# Tuning a minibinder against an archaeal Mrr domain

A lone phenylalanine was the only aromatic residue in this binding site, sitting near a strand rich in isoleucine. The target was a type IV Mrr restriction endonuclease domain-containing protein from unclassified Candidatus Bathyarchaeota. All complex structures were predicted and all effects on binding were judged from those models, not measured.

Target sequence: MVQQIKIVINSTLSRIRGNLVKLKRFKVQRLKTPLIDLAIKYFKRKGYKVERDVVLQGSSGLRYKFDLKLKKDNDERLVLVKDWKRTVGVNVAIKLDVSAADVGIYNPIIVSEKFGEHIISYAKRRGITLITRSEILRKLR

Starting 92-residue binder: GTTTITLDFDNQTVTVYDEDTGQRETADLSKDPIVQYYEALYAKGLVSELEVRRAMIKEAVKAAMRILKRMGVADAITEKELHALFMDALNQ

Predicted complex (target, then binder):
């Protein structure tokens, strides 16, 4: 889904058969807002305080990195943002499930463009929330 | 010289930048009555998101052409050319 369209117009003067002629070239760029930026805006609108690039130590002694940590009243959530063109597979949810449990912060969130069938089934069983770019854009409109 | 025209569907703005002079001007399409009308229809489920974007392109092109005229670079692109480029990019 396109967020911005940028038209670049380059004009140059050239001499053709003794005459000055203005030559034009058009370049078109299509840009998407980074998914992390959309996610931050979305969660802030829902009333969360948002912290980026959080590293937390689990009870195992291992350290885990999360793209966002959300806080609202007594509700804390951990978020991974997968700004991928391809479909997100179940392995991402399994790793998040393990790491979030080790940290003791439950019901984590994955934000991405598209989710596969297996990750949808897994996330429903494990209490993982899946959010798409399309859902975020629909709510932010 | 280089001139850029940027349509932002999320912020509902069109910005014209003239690299030669450093002039930059932005039009706020969210205040445009035609854009507001299509957004209201969208909220009622009467038009698609694509139809809103098409309307926004049409109004963005008009605003961009007025800005180019004010900047003295209206010969950079025609209204028809600009509209076609935006529409081609939308339909990708």
């Amino acid at each position: 889904m396109v967020q911005q369209i940028k038209i670049v117009i380059n004009s140059t003067l050239s001499r053709i058969r003794g005459n000055l002629v203005k030559l034009k070239r058009f370049k078109v760029q299509r840009l998407k807002t980074p998914l992390i930026d959309l996610a931050i805006k979305y969660f802030k609108r829902k009333g969360y305080k948002v912290e980026r690039d959080v590293v937390l130590q689990g009870s195992s002694g291992l350290r885990y990195k999360f793209d966002l940590k959300l806080k609202k009243d007594n509700d804390e959530r951990l978020v991974l943002v997968k700004d991928w063109k391809r479909t997100v597979g179940v392995n991402v949810a399994i790793k998040l499930d393990v790491s979030a449990a080790d940290v003791g912060i439950y019901n984590p969130i994955i934000v991405s463009e598209k989710f596969g069938e297996h990750i949808i089934s897994y996330a429903k069983r494990r209490g993982i929330t899946l959010i798409t770019r399309s859902e975020i854009l629909r709510k932010l409109r | 010289g280089t001139t850029t025209i940027t349509l932002d569907f999320d912020n509902q703005t069109v910005t014209v930048y003239d690299e030669d002079t450093g002039q930059r001007e932005t039009a706020d399409l969210s205040k445009d009555p035609i854009v507001q009308y299509y957004e209201a229809l969208y909220a009622k489920g009467l038009v698609s998101e694509l139809e809103v974007r098409r309307a926004m392109i049409k109004e963005a092109v008009k605003a961009a052409m007025r800005i180019l005229k004010r900047m003295g670079v209206a010969d950079a692109i025609t209204e028809k050319e600009l509209h076609a480029l935006f529409m081609d990019a939308l339909n990708q």

The binder's first strand paired with the target's N-terminal strand, and its third helix covered target Ile5, Ile7 and Phe26. Each candidate was built on and compared with the reference, meaning the best design so far. All substitutions were in the binder.

## I5W and A89L

Binder Ile5 made a backbone hydrogen bond with target Ile7, while Ala89 touched target Ile5 and Arg30. Computed binding fell sharply, and no reliable complex emerged. Both replacements were bulkier and may have crowded the interface, but neither could be blamed individually.

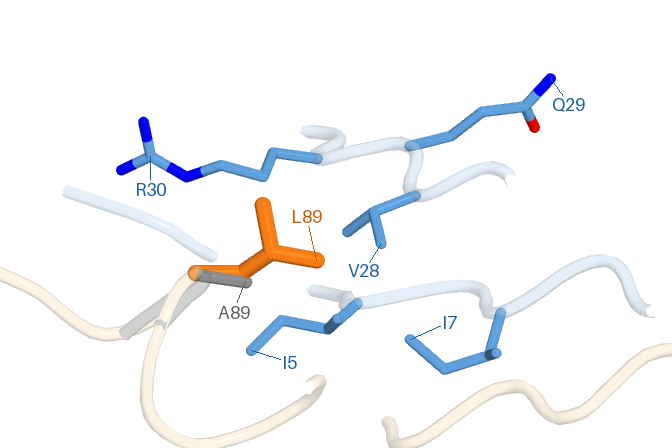
A89L overlaid on the earlier pose near target Ile5, Ile7 and Arg30, with the old side chain gray, the new one orange and target residues blue. Dashes in these pictures mark polar contacts in a single prediction; the text goes by what most predictions agree on, which may be fewer bonds.

## I5F and L7I

Binder Ile5 and Leu7 paired through their backbones with target Ile7 and Ile5, respectively. This candidate underperformed in silico. The pairing survived and Phe5 reached target Ile9, but binder Ala76 lost that residue and Ile77 lost target Phe26. The reshaped strand may have disturbed the neighboring loop.

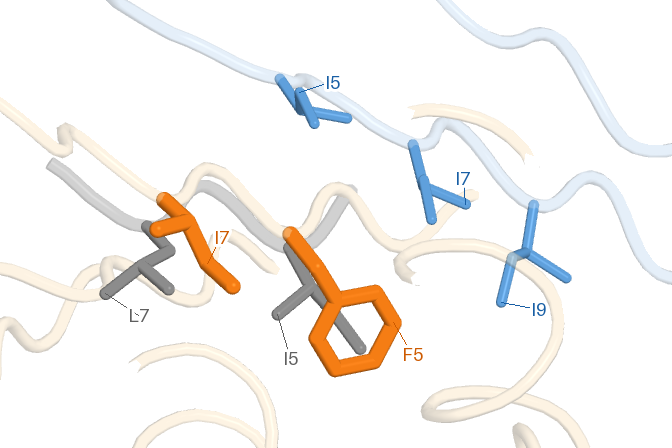
I5F and L7I with target Ile5, Ile7 and Ile9.

## T6V

Binder Thr6 rested against target Lys6. Predicted binding was essentially unchanged, so the starting design remained the reference. Val6 touched both Lys6 and Gln4 of the target. Threonine and valine are similarly shaped and both suit strands, which probably explains the tolerance.

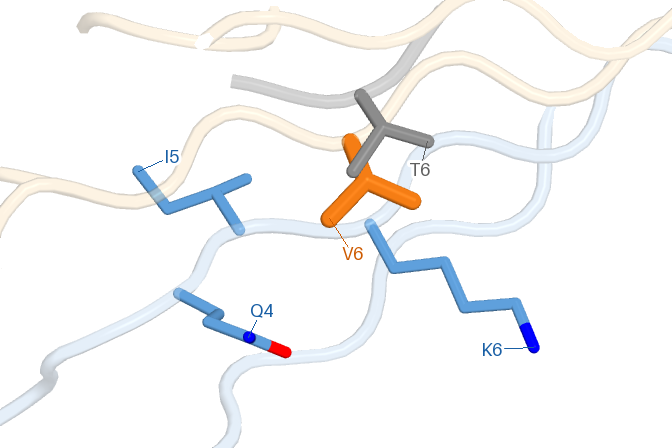
T6V with target Gln4, Ile5 and Lys6.

## E39N

Glu39, in the binder's first helix, had no steady contact with the target. Computed binding stayed about level, and the substitution was not kept. Asn39 made no steady contact either. Binder Asp10 gained a salt bridge to target Arg133, perhaps offset by the third helix losing contacts with target Val28 and Arg30.

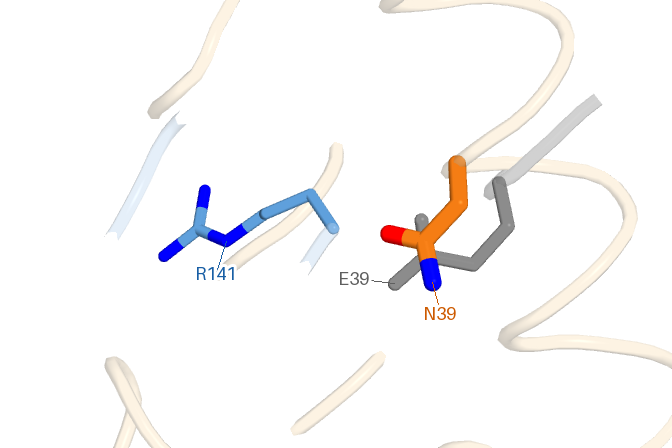
E39N with target Arg141.

## I5F and F9I

Binder Ile5 paired with target Ile7, and Phe9, in the loop after the strand, lay against target Val2 and Ile5 while hydrogen bonding to the Gln3 backbone. Together the substitutions were predicted to weaken binding greatly. Both positions kept their backbone bonds, but binder Asp8 lost target Gln4. Isoleucine may have filled the ring's space poorly, although Phe5, shared with an earlier underperformer, was also suspect.

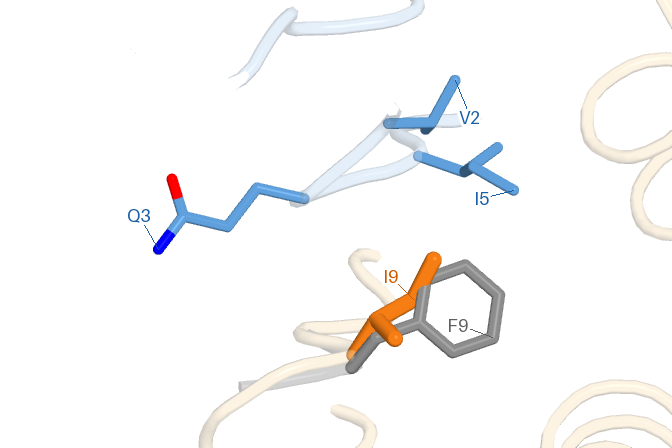
F9I with target Val2, Gln3 and Ile5, the old binder overlaid on the new pose.

## T6V and N11L

Binder Thr6 touched target Lys6, whereas the loop residue Asn11 had no lasting partner. Computed binding went up substantially, and this candidate became the reference.

Leu11 nestled against target Thr33, Asp37, Leu38 and Lys41, and its backbone hydrogen bonded to Lys41. Binder Asp8 also reached target Thr33. Since T6V alone had been neutral, N11L probably drove the gain. Leucine can bury itself against another leucine and the carbon portion of a lysine, so even this charged patch offered a hydrophobic foothold.

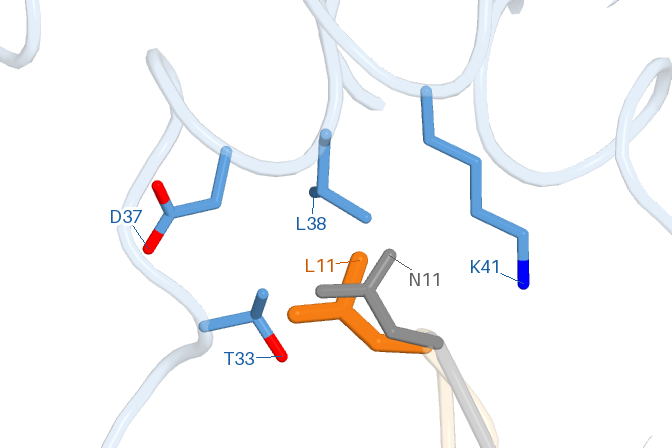
N11L with target Thr33, Asp37, Leu38 and Lys41, the old binder overlaid on the new pose.

## L11E

Binder Leu11 now sat among target Thr33, Asp37, Leu38 and Lys41. With glutamate there, predicted binding was reduced. Glu11 held none of those contacts, and binder Asp8 let go of target Thr33. A salt bridge to Lys41 might have seemed plausible, but a carboxylate is costly to bury and could have been repelled by Asp37.

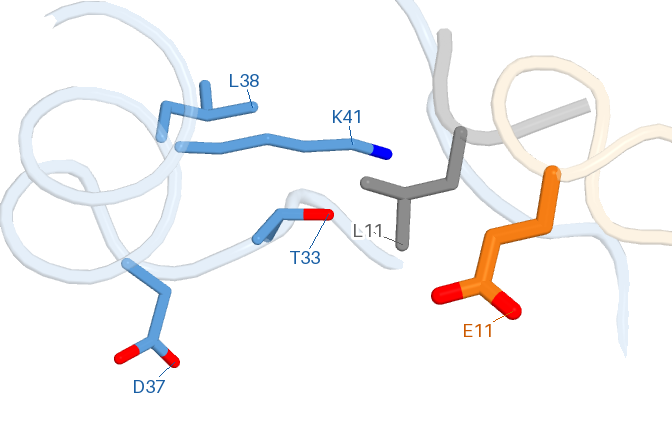
L11E with target Thr33, Asp37, Leu38 and Lys41.

## E39N with Val6 and Leu11 in place

Binder Glu39 still lacked a steady partner on the target. This time the candidate outperformed the reference in silico and replaced it, carrying T6V, N11L and E39N forward.

Asn39 leaned on target Arg141, while binder Asp10 packed against target Thr33 and Leu38 and formed a salt bridge with Arg133. Leu11 may have positioned the binder so that these contacts could pay off. Simple charge matching did not explain the result, since an acid had been removed near an arginine.

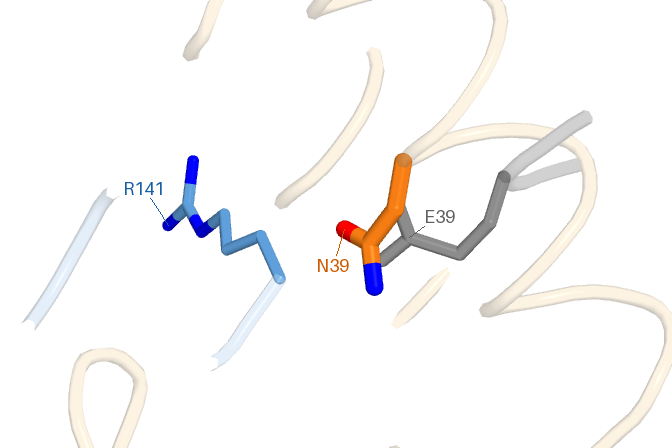
E39N with target Arg141.

## T3V and L11A

Binder Thr3 paired with and packed against target Ile9, and Leu11 occupied the patch around target Leu38. Predicted binding was greatly reduced. Val3 retained only the backbone bond, and Ala11 had no steady contact. Alanine was probably too short to reach the patch, consistent with the other position 11 results, though T3V may have contributed.

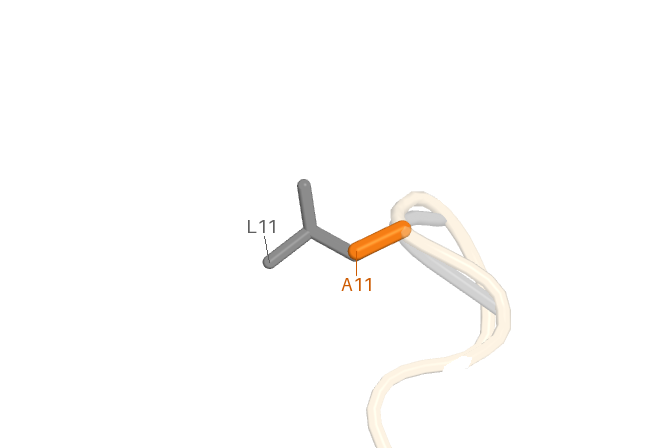
L11A, the old binder overlaid on the new pose, with no target residue close enough to draw.

## D10E

Binder Asp10 touched target Gln3, Thr33, Leu38 and Leu137 and formed a salt bridge with Arg133. The longer acid left predicted binding about the same and was not adopted. Glu10 preserved these interactions and added a hydrogen bond to Thr33, suggesting that charge mattered more than length here.

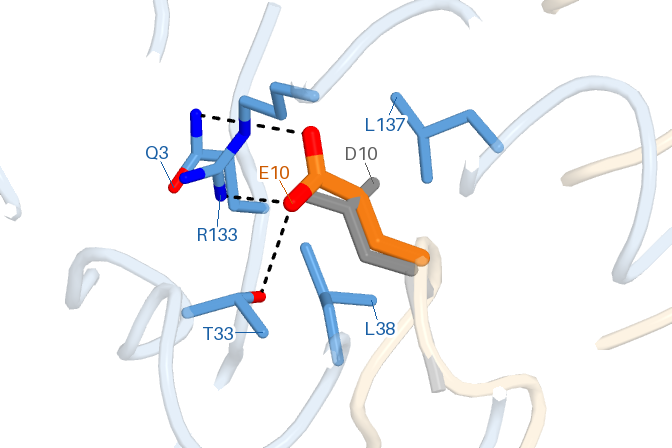
D10E with target Gln3, Thr33, Leu38, Arg133 and Leu137.

## R53K and D75F

Arg53, in the binder's second helix, lay on target Met1 and hydrogen bonded to the Val2 backbone, close to the like-charged Arg141. The binder's loop residue Asp75 formed a salt bridge with target Lys22 and a backbone hydrogen bond to Lys24. Computed binding went down.

Lys53 kept the Val2 bond but lost Met1, and Phe75 only grazed the lysines. Binder Asn39 and Glu49 also lost target Arg141. Either the missing arginine packing or the missing acid could have been responsible.

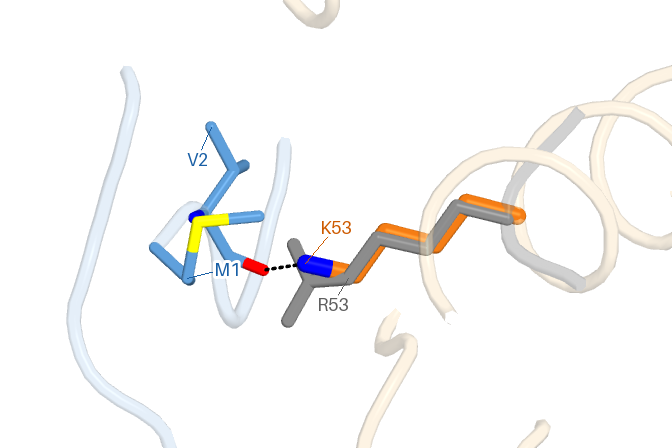
R53K with target Met1 and Val2.

## D28N

Asp28, on the binder's third strand, formed a salt bridge with target Lys41. Swapping it for the amide was predicted to weaken binding severely. Asn28 had no steady contact, binder Ser30 lost its hydrogen bonds to target Lys41 and Arg45, and Asn39 lost target Arg141. With size nearly constant, the negative charge appeared to be what secured this part of the interface.

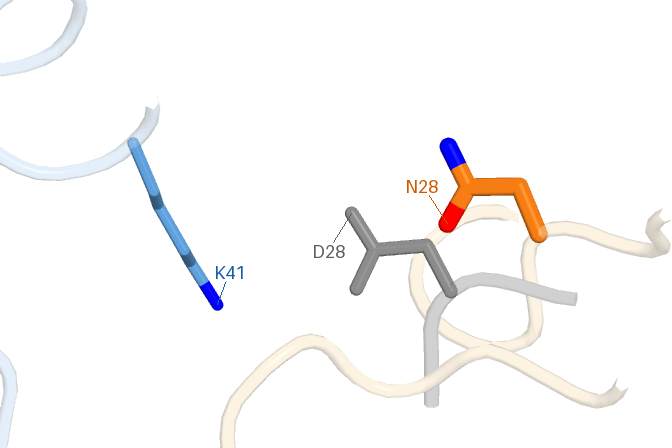
D28N with target Lys41.

## F9K and E81F

Binder Phe9 covered target Val2, Gln3 and Ile5. Glu81, in the third helix, touched target Phe26 and formed a salt bridge with Lys24. The candidate underperformed badly in silico, and no trustworthy pose was found. Placing a charge against hydrophobic residues and removing a salt bridge were both plausible causes.

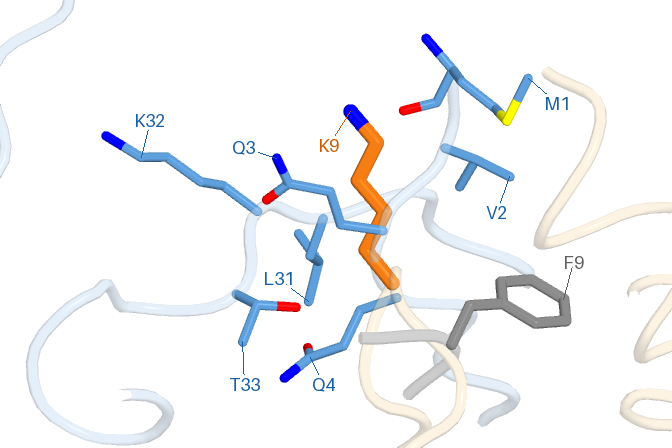
F9K overlaid on the earlier pose near target residues including Val2, Gln3 and Thr33.

## R53V and F86Y

Binder Arg53 engaged target Met1 and Val2, while Phe86, in the third helix, pressed against target Ile5 and Ile7. Computed binding dropped steeply, leaving no dependable model of the complex. Valine could not have matched arginine's reach, and tyrosine may have pushed a hydroxyl into a nonpolar spot, but these effects were not separated.

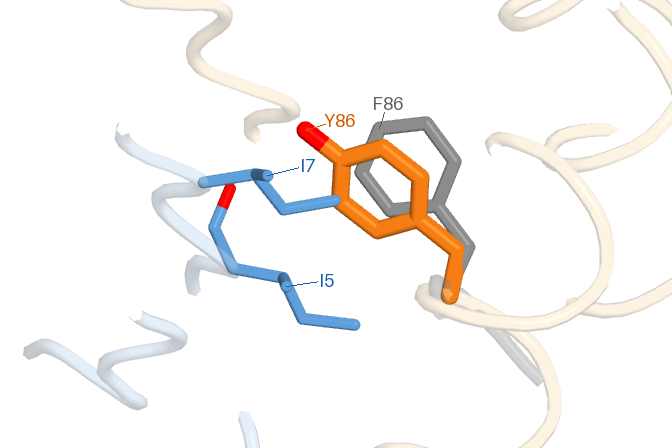
F86Y overlaid on the earlier pose beside target Ile5 and Ile7.

## D10L

Binder Asp10 paired its charge with target Arg133 amid Gln3, Thr33, Leu38 and Leu137. Leucine was predicted to weaken binding. Leu10 touched only Gln3 and Leu38, and binder Leu11, Asp28 and Ser30 all lost polar bonds to target Lys41. Given that glutamate was tolerated, an acid here probably helped hold the loop and its neighbors in place.

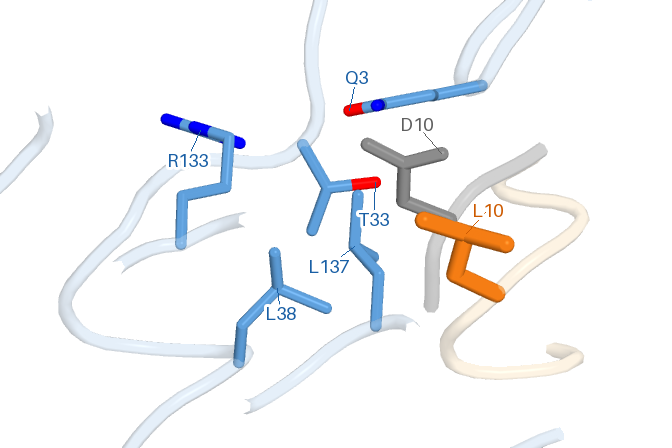
D10L with target Gln3, Thr33, Leu38, Arg133 and Leu137.

## F86H

The ring of binder Phe86 sat against target Ile5 and Ile7. Predicted binding was reduced with histidine. His86 still touched both isoleucines, although contacts slipped elsewhere, including that of binder Ile5 with target Ile9. A polar ring likely suited this greasy surface less well, which would also fit the tyrosine candidate.

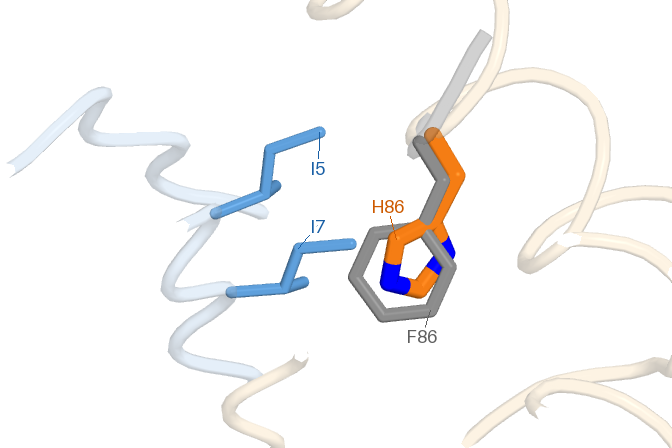
F86H with target Ile5 and Ile7.

## G1H and N39D

Binder Gly1 made a backbone hydrogen bond with target Ser11, and Asn39 touched target Arg141. The pair underperformed in silico. His1 kept the backbone bond, but Asp39 had no steady contact, and binder Asp10 lost target Thr33, Leu38 and Arg133. This resembled a reversal of the E39N gain and pointed toward the acid at position 39, although G1H was never tested alone.

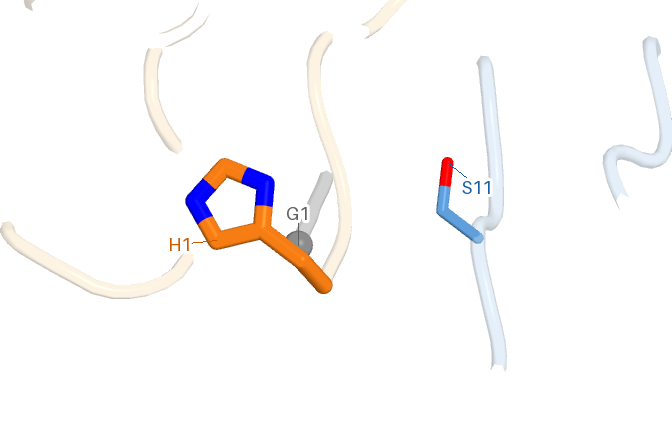
G1H with target Ser11.

## What this target wanted from a binder

The best design carried T6V, N11L and E39N. It had a confidently modelled interface and far outperformed the starting design in silico.

Final sequence: GTTTIVLDFDLQTVTVYDEDTGQRETADLSKDPIVQYYNALYAKGLVSELEVRRAMIKEAVKAAMRILKRMGVADAITEKELHALFMDALNQ

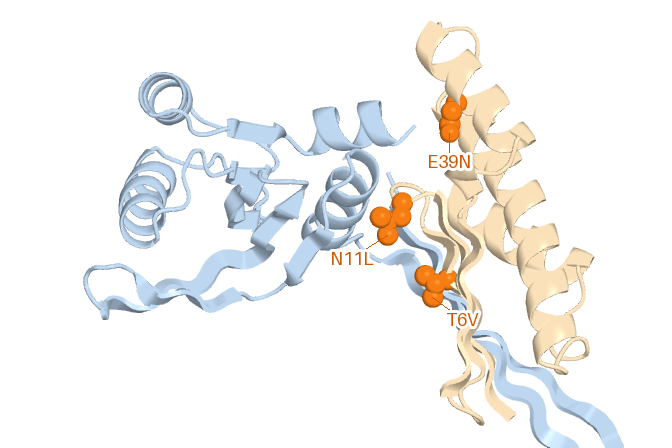
The final complex, with the target pale blue, the binder pale orange and side chains differing from the start as orange spheres.

The predictions favored a binder strand paired along target Gln3 to Ser11, backed by nonpolar side chains over target Ile5, Ile7, Ile9 and Phe26. Binder position 86 preferred phenylalanine to histidine, and position 6 accepted threonine or valine.

The clearest predicted gain came from leucine at binder position 11, against target Leu38 and Lys41. Around it, the models favored aspartate or glutamate at binder position 10 for target Arg133, and aspartate at 28 for target Lys41. Neutral asparagine at 39 helped near target Arg141, but only once Val6 and Leu11 were present.

The predictions argued against neutralizing binder positions 10 or 28, and against polar or small residues at 11. Evidence from paired substitutions was less certain, but it favored keeping binder Ile5, Phe9, Arg53, Asp75, Glu81 and Ala89, and avoiding extra bulk at positions 5 and 89.